Student: Here are the two chains we start from.
Target, a Clostridiaceae protein of the L7Ae/L30e/S12e/gadd45 family: MVEKLPSSRIVGAKQTIKAIKASKVEVVYIAENADQKVIKPIVDCCKEQGVEVITIPTMQKLGLLCNIDVGAATACIIKE
Starting binder, a nanobody: EVQLVESGGGLVQAGGSLRLSCAASGFISDVSITYWYRQAPGKEREWVAAITRGGSTRYADSVKGRFTISRDNSKNTVYLQMNSLKPEDTAVYYCNVEQFGPYGKPDSYWGQGTQVTVSS

A model of the two together, with the target as the first chain:
């Protein structure tokens, strides 16, 4: 089984938070160097919902892991 | 504990080819990036190429079109195919794995390096 970071489709903090609250998310990734106004609500929501958070040092690295040409502030893996 | 072993280095004429291997032992996270770096005598180590577990790749400008990074997950091995080699490519080549986990700093592992020498 080949696994890759399957979800780079969550756009904006509201979409990510909505997915978390709907219990659709297995794990959330955030970029440490992203705007804190963007990632703080996501982290707070993860704490409330018991969702695992993995921190990536830069938006550039998270973008690479998501197989996109630009940086990413956050991404998540959806439950099967 | 992850251990990385590079192999495939050697002496080659300019214009020739070599394929380097980086074999990993131990657990490598699905969320990881494997890099090739090189260091020529008297110079700072420089980044050459990167590949994710999912196959996304990036290359330094100096090697684009000549080098190809690839992976075989069944063998837990990353390759660097080096074509059209130049004397300027002479260096010790290092494999580096960076992997990410929950609420922590990334783990980083380095191999011992393999010598590549390109004669004119």
């Amino acid at each position: 089984m080949v696994e890759k970071l399957p979800s780079s489709r969550i756009v904006g903090a509201k979409q990510t938070i909505k997915a978390i609250k709907a219990s659709k998310v297995e794990v959330v990734y955030i970029a440490e160097n992203a705007d804190q106004k963007v990632i703080k609500p996501i982290v707070d929501c993860c704490k409330e919902q018991g969702v695992e958070v993995i921190t990536i040092p830069t938006m550039q690295k998270l973008g690479l892991l998501c197989n996109i040409d630009v940086g990413a502030a956050t991404a998540c893996i959806i439950k099967e | 504990e992850v251990q990385l072993v590079e192999s495939g280095g050697g002496l080659v004429q300019a214009g020739g080819s070599l394929r380097l291997s980086c074999a990993a032992s131990g657990f490598i996270s699905d969320v990881s990036i494997t890099y090739w770096y090189r260091q020529a005598p008297g110079k700072e180590r420089e980044w050459v190429a990167a590949i994710t577990r999912g196959g996304s790749t990036r290359y330094a400008d100096s090697v684009k079109g000549r080098f190809t990074i690839s992976r075989d997950n069944s063998k837990n091995t990353v390759y660097l195919q080096m074509n059209s080699l130049k004397p300027e490519d002479t260096a010790v080549y290092y494999c580096n794995v960076e992997q990410f986990g929950p609420y922590g700093k990334p783990d980083s592992y380095w191999g011992q390096g393999t010598q590549v020498t390109v004669s004119s």
Where does the nanobody sit?

Tutor: Residues are numbered sequentially along each chain, not by an antibody scheme. The target's site combines helix residues K61, L64 and L65, strand residues Y29 and V53 to I56, and loops including M1 to P6, E52, P57 and N67 to D69. On the binder, CDR1 residues V31 and I33 lie against this surface, I33 on the target's K61, L64 and L65. In CDR2, T52 covers the two leucines, while S56 and R58 reach polar groups nearby. In CDR3, E98 pairs with K61 and F100 rests on I56, P57 and L65. All of this is computed, not measured: a model predicts each structure, and each mutation's effect comes from comparing how it scores the interfaces. Whether any design really binds is unknown.

Student: The first step combines V31L, S56D and F100L. What do the old residues do?

Tutor: V31 packs on the target's Y29 and L65. S56 hydrogen-bonds to N67 and to the backbone of L64, and F100 is the aromatic residue on I56, P57 and L65. The triple variant scores far below the start, so it is dropped. The model no longer settles on an interface. Losing the ring at 100 and adding a negative charge at 56 may both hurt, but the step can't separate them.

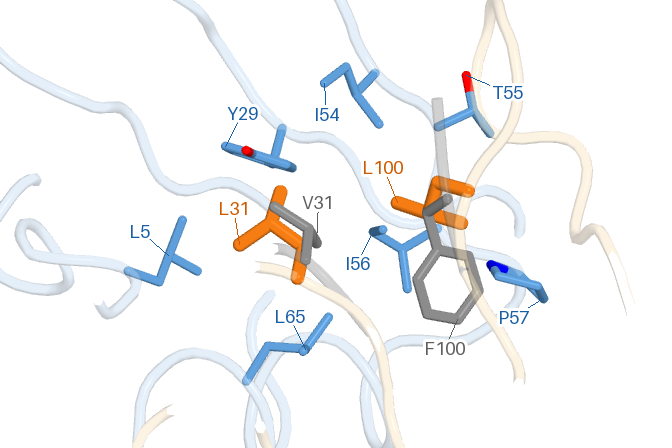
Binder mutations F100L and V31L laid onto the earlier pose, old side chains gray and new ones orange, near target residues Y29, I56, P57 and L65 in blue. In every panel, a dashed line is a polar contact in that particular model; the discussion ignores those that don't recur across predictions.

Student: Now P106T alone, in CDR3.

Tutor: P106 packs on the target's P57. With threonine, the design scores above the start and becomes the best design so far. Yet T106 only grazes P57, and V31 loses its contact with L65. The contacts don't explain the gain.

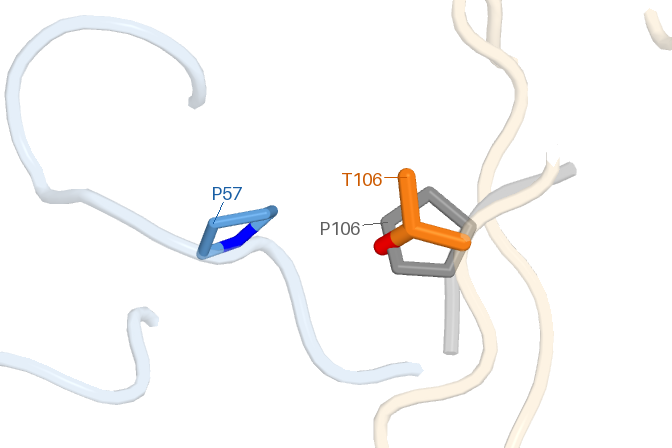
Binder mutation P106T beside target residue P57.

Student: On top of that, F27L, T52I, R53L and T106M?

Tutor: F27 has no steady contact, and T106 has only its light one. T52 packs on the target's L64 and L65, and R53 on V2. Together the four mutations score far below the best design so far, which stays. The predicted interface falls apart, and nothing here shows which mutation is responsible. All four new side chains are hydrophobic, so greasiness alone evidently isn't enough.

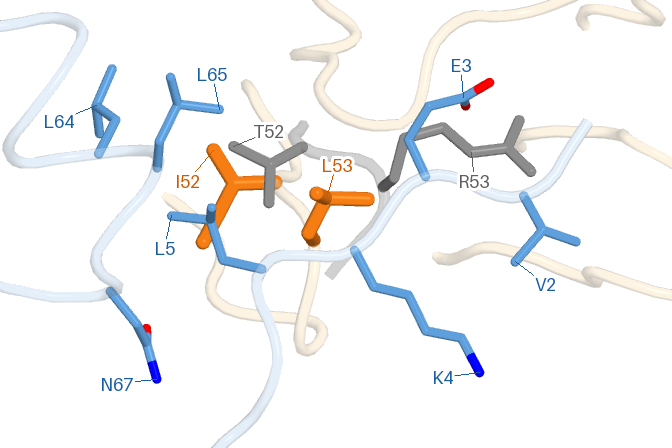
Binder mutations T52I and R53L near target residues V2, L5, L64 and L65.

Student: Next, D30R, S56G, G101F and T106E.

Tutor: D30 packs on the target's V2, and S56 still has its hydrogen bonds to N67 and the L64 backbone. G101 lightly touches I54 and T55, as T106 does P57. Predicted binding is weaker, though not drastically, and the set is rejected. R30 makes only glancing contacts with M1, V2, E26 and V27. G56, with no side chain to offer, loses both hydrogen bonds. F101 and E106 touch what their predecessors touched, while P102 gains packing on I54. Thinner contacts at 30 and 56 may contribute, but the mutations came as a group.

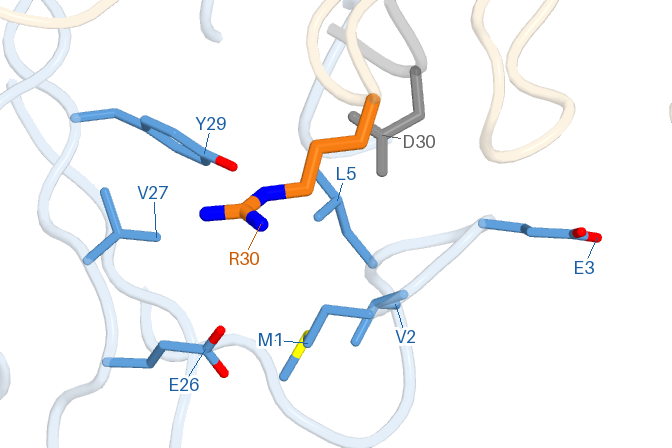
Binder mutation D30R near target residues M1, V2, E3 and E26.

Student: Then I28R, A50V, T52I and Y103V.

Tutor: I28 has no steady contact. A50 brushes the target's L64, T52 packs on L64 and L65, and Y103 brushes V53. This combination lands far below the best design so far and isn't kept. No reliable interface is predicted. Extra bulk at 50 and 52, facing the leucines, is a possible cause, but I28R and Y103V changed too.

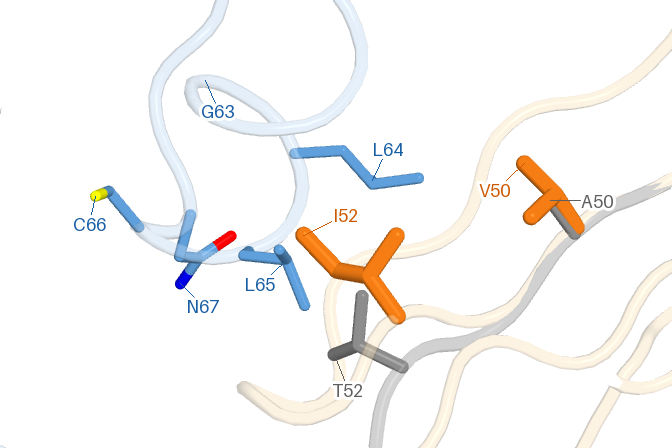
Binder mutations T52I and A50V laid onto the earlier pose, near target residues L64 and L65.

Student: What about D30S, G101F and P102I?

Tutor: D30 is on the target's V2, G101 lightly touches I54 and T55, and P102 grazes E52, V53 and I54. The result is level with the best design so far, so the trio isn't carried forward. S30 has no steady contact, F101 touches what G101 did, and I102 packs more firmly on E52. A contact lost at one end and one firmed up at the other may roughly cancel.

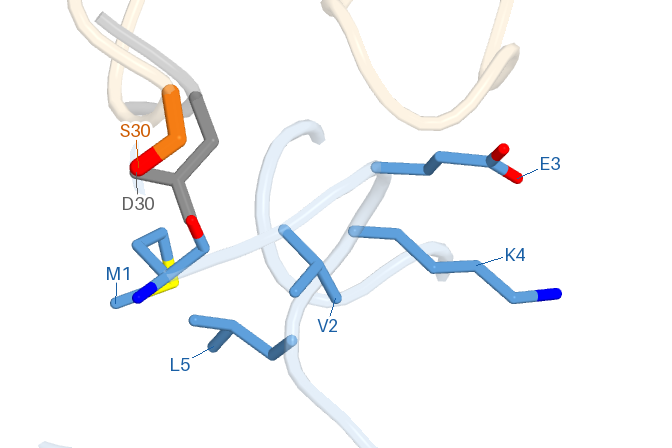
Binder mutation D30S near target residues V2, E3 and L5.

Student: A single mutation now: I33F.

Tutor: I33 packs on the target's K61, L64 and L65. Phenylalanine there scores far below, and the interface is no longer predicted with confidence. With nothing else changed, the loss belongs to this mutation. The larger ring probably doesn't fit where isoleucine does. The best design so far keeps I33.

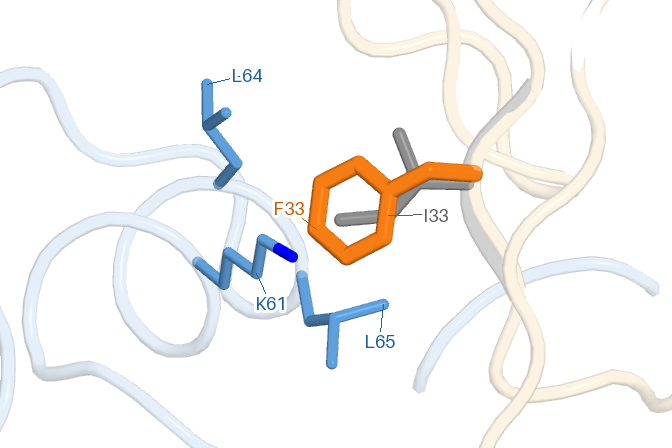
Binder mutation I33F near target residues K61, L64 and L65.

Student: Now V31S, S56A, F100Y and G101F.

Tutor: V31 packs on the target's Y29, S56 has its hydrogen bonds to N67 and the L64 backbone, F100 covers I56, P57 and L65, and G101 lightly touches I54 and T55. This set scores above, and all four mutations are carried forward. S31 now hydrogen-bonds to Y29. A56 gives up S56's hydrogen bonds but still packs on N67. Y100 keeps every contact of F100, probably because it is still aromatic, and F101 touches lightly as before. R53 also gains packing on E3, and P102 on I54. The credit is shared.

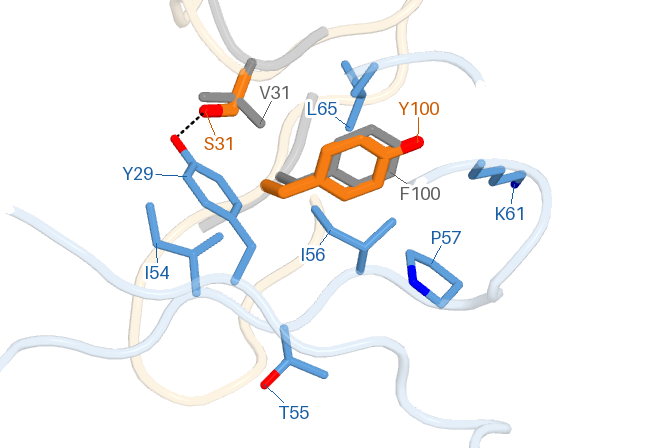
Binder mutations F100Y and V31S near target residues Y29, I56, P57 and L65.

Student: From there, G54L, Y100F and F101W?

Tutor: G54 just touches the target's E3, Y100 covers I56, P57 and L65, and F101 lightly meets I54 and T55. Predicted binding is much weaker, so the set is discarded. Oddly, L54 gains packing on L5, while F100 and W101 keep the old contacts. The one listed loss is S31's hydrogen bond to Y29, which hardly accounts for so large a drop.

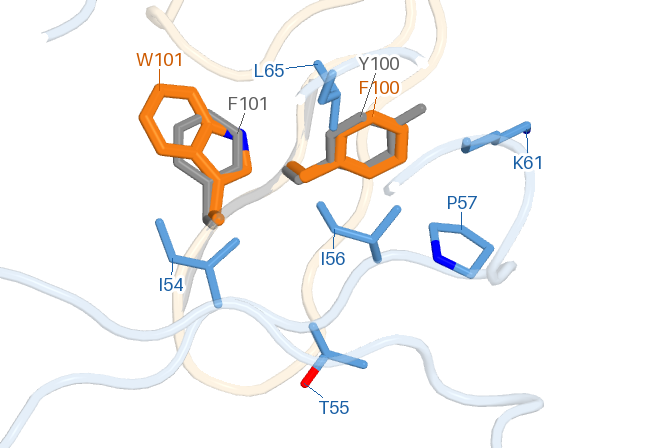
Binder mutations Y100F and F101W near target residues I54, T55, I56 and P57.

Student: Then I33V, P102F and T106L.

Tutor: I33 is still on the target's K61, L64 and L65, P102 packs on E52 and I54, and T106 lightly touches T55 and P57. The variant scores far below and is set aside, with no dependable interface. Valine fills less space than isoleucine at 33, which may matter, but the other two mutations could be at fault instead.

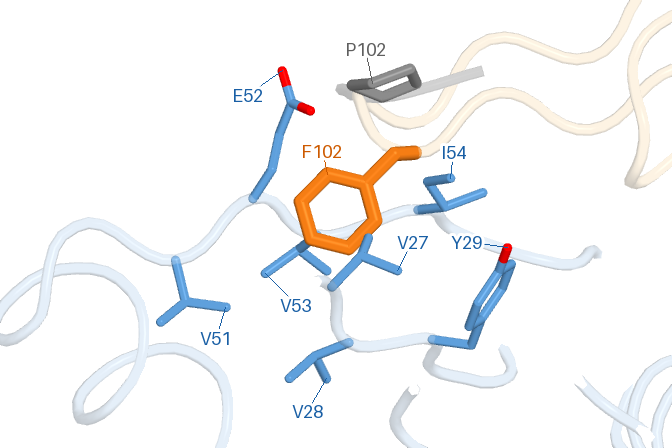
Binder mutation P102F laid onto the earlier pose, near target residues E52, V53 and I54.

Student: D30S and P102I come back, this time with R53V.

Tutor: D30 now sits close to the target's E3, two negative charges side by side. R53 packs on E3, and P102 on E52 and I54. The trio scores far above, and it becomes the best design so far. S30 packs on E3 and L5 and hydrogen-bonds to E3, with a further hydrogen bond from its backbone. V53 packs on V2 and L5, and I102 on E52. F27 gains packing on E3, while G26 and I28 form backbone hydrogen bonds with M1. S31 loses its hydrogen bond to Y29. Removing the like charge beside E3 likely helps, though the three mutations aren't separated.

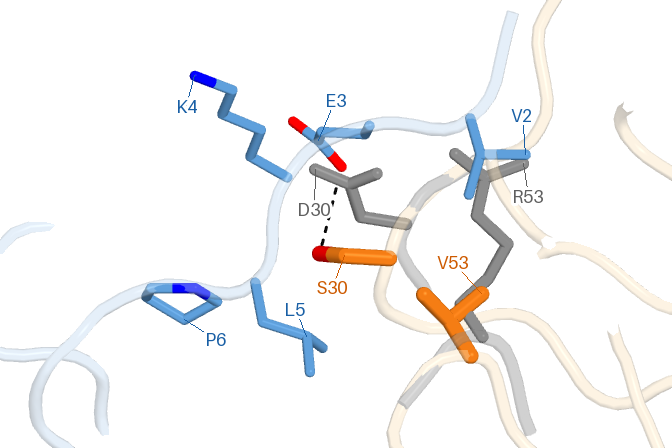
Binder mutations D30S and R53V near target residues V2, E3 and L5.

Student: Next, S31R, T52A and Y100G.

Tutor: S31 packs on the target's Y29, T52 on L64 and L65, and Y100 on I56, P57 and L65. The score falls far below, and the mutations are not kept. The predicted interface is lost. Glycine leaves no side chain to cover I56 and P57, a plausible part of the trouble, but all three positions changed at once.

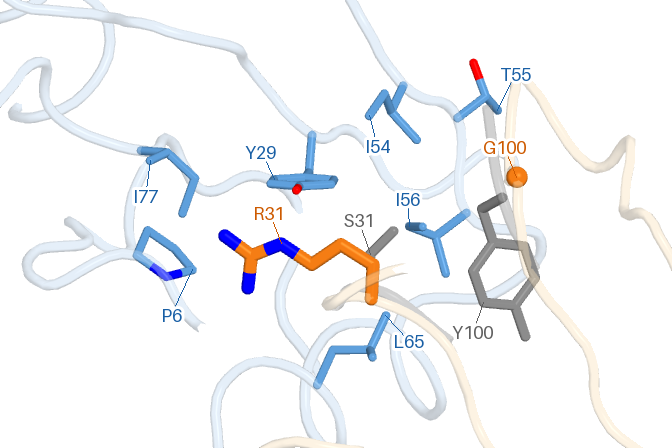
Binder mutations Y100G and S31R laid onto the earlier pose, near target residues Y29, I56 and L65.

Student: And S29R, T57S and D107E?

Tutor: S29 hydrogen-bonds to the target's E3, T57 lightly touches L64, and D107 has no steady contact. Predicted binding is stronger, and the trio joins the best design so far. R29 only skims E3 and I54, S57 touches L64 as lightly as T57 did, and E107 still contacts nothing. The clear gain is at an unchanged residue: R58 now forms a salt bridge with D69. That pairing of opposite charges may help, but which mutation brings it about is unclear.

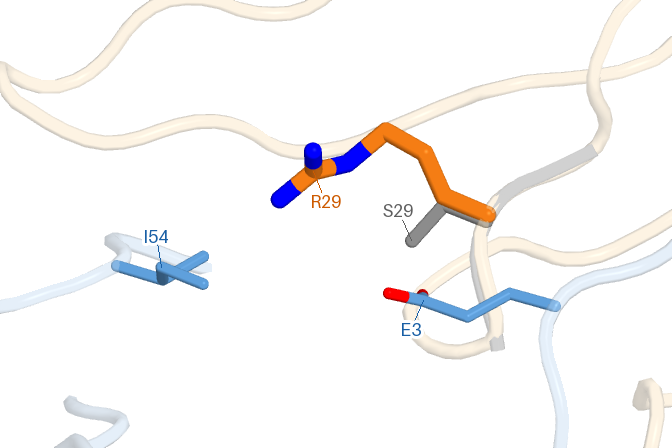
Binder mutation S29R near target residues E3 and I54.

Student: V53P, on its own?

Tutor: V53 packs on the target's V2 and L5. Proline makes essentially no difference to the score, so V53 stays. P53 only skims V2 and L5, and R58 loses its salt bridge with D69, while N76 gains packing on M1. Those shifts may offset one another.

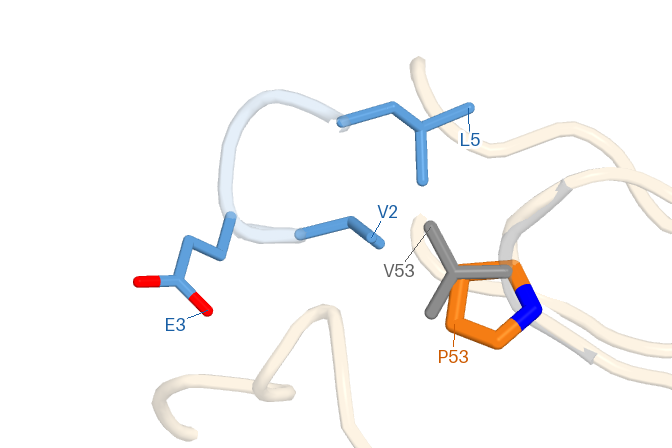
Binder mutation V53P near target residues V2, E3 and L5.

Student: Now G26F, S32M and A50L.

Tutor: G26 makes a backbone hydrogen bond with the target's M1, S32 lightly touches L65, and A50 lightly touches L64. The trio scores far below and is turned down, its interface no longer resolved. Each mutation swaps a small residue for a much larger one, so crowding is a reasonable suspicion, without saying where.

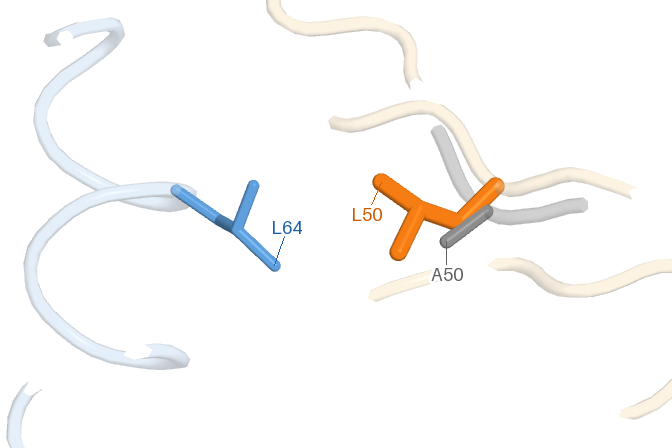
Binder mutation A50L near target residue L64.

Student: F27Y, S32Y, V53P and Y100S together?

Tutor: F27 packs on the target's M1 and E3, S32 lightly touches L65, V53 packs on V2 and L5, and Y100 covers I56, P57 and L65. Predicted binding is far weaker, and the best design so far stands. The model finds no stable arrangement. V53P was neutral alone, so it is an unlikely sole cause. Losing the aromatic ring at 100 may matter more.

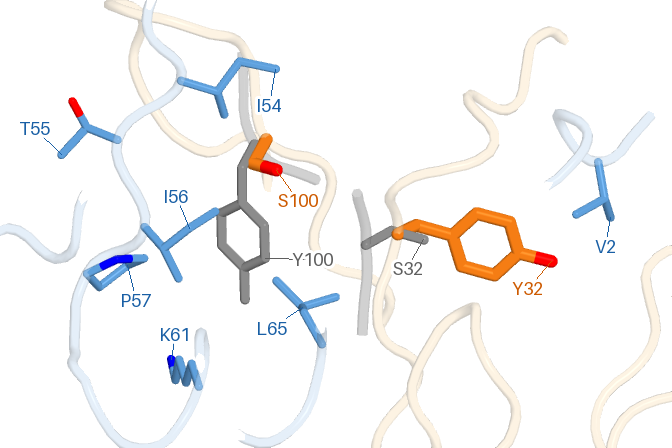
Binder mutations Y100S and S32Y laid onto the earlier pose, near target residues I56, P57, K61 and L65.

Student: And I28Y, S30L, E98Q and T106M?

Tutor: I28 packs on the target's V2 and makes backbone hydrogen bonds with M1 and E3. S30 packs on E3 and L5 and hydrogen-bonds to E3, E98 forms the salt bridge with K61, and T106 lightly touches T55 and P57. The set scores far below, with no trustworthy interface, and is rejected. Glutamine has no charge to pair with K61, and leucine can't hydrogen-bond through its side chain as S30 does. Either could contribute.

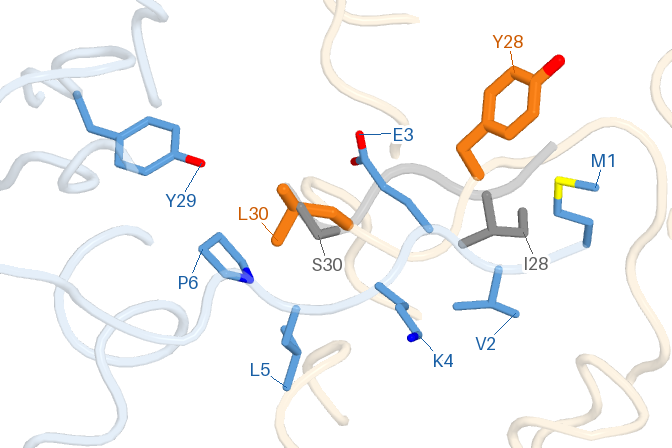
Binder mutations S30L and I28Y laid onto the earlier pose, near target residues M1, V2, E3 and L5.

Student: So which design finishes on top?

Tutor: The one set by S29R, T57S and D107E, which also carries P106T, V31S, S56A, F100Y, G101F, D30S, R53V and P102I. It scores far above the start, and its predicted interface is confident.
Final binder: EVQLVESGGGLVQAGGSLRLSCAASGFIRSSSITYWYRQAPGKEREWVAAITVGGASRYADSVKGRFTISRDNSKNTVYLQMNSLKPEDTAVYYCNVEQYFIYGKTESYWGQGTQVTVSS

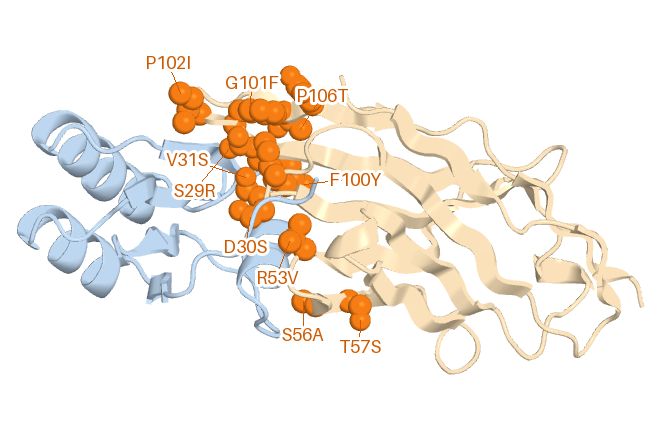
The whole final complex, target pale blue and binder pale orange, with side chains that differ from the start as orange spheres.

Student: What does this target want from a binder?

Tutor: The predictions favor a hydrophobic center with polar and charged contacts around it. At 33, facing the target's K61, L64 and L65, isoleucine is the choice: phenylalanine fails alone, and valine only appears in a failed group. At 100, an aromatic residue suits I56, P57 and L65. Tyrosine is in the final design, while leucine, glycine and serine all occur in groups that collapse. Threonine at 52 covers the leucines, and its replacements, isoleucine and alanine, appear only in failed groups.

Around that center, E98 matches K61's positive charge, and R58 can pair with D69. Near the M1 to L5 loop, a small polar residue at 30 looks better than a negative one beside E3, though that gain was shared. Valine at 53 suits V2 and L5, but proline scores about as well. At 56, alanine is tolerated, so serine's hydrogen bonds don't seem essential.

The predictions advise against a larger ring at 33. They also urge caution about bulk at 50, losing the ring at 100 or removing the charge at 98, though those were only tested alongside other mutations. Finally, a new contact doesn't guarantee a better score: G54L gains one in a group that falls far behind, and P106T improves the score while loosening its own.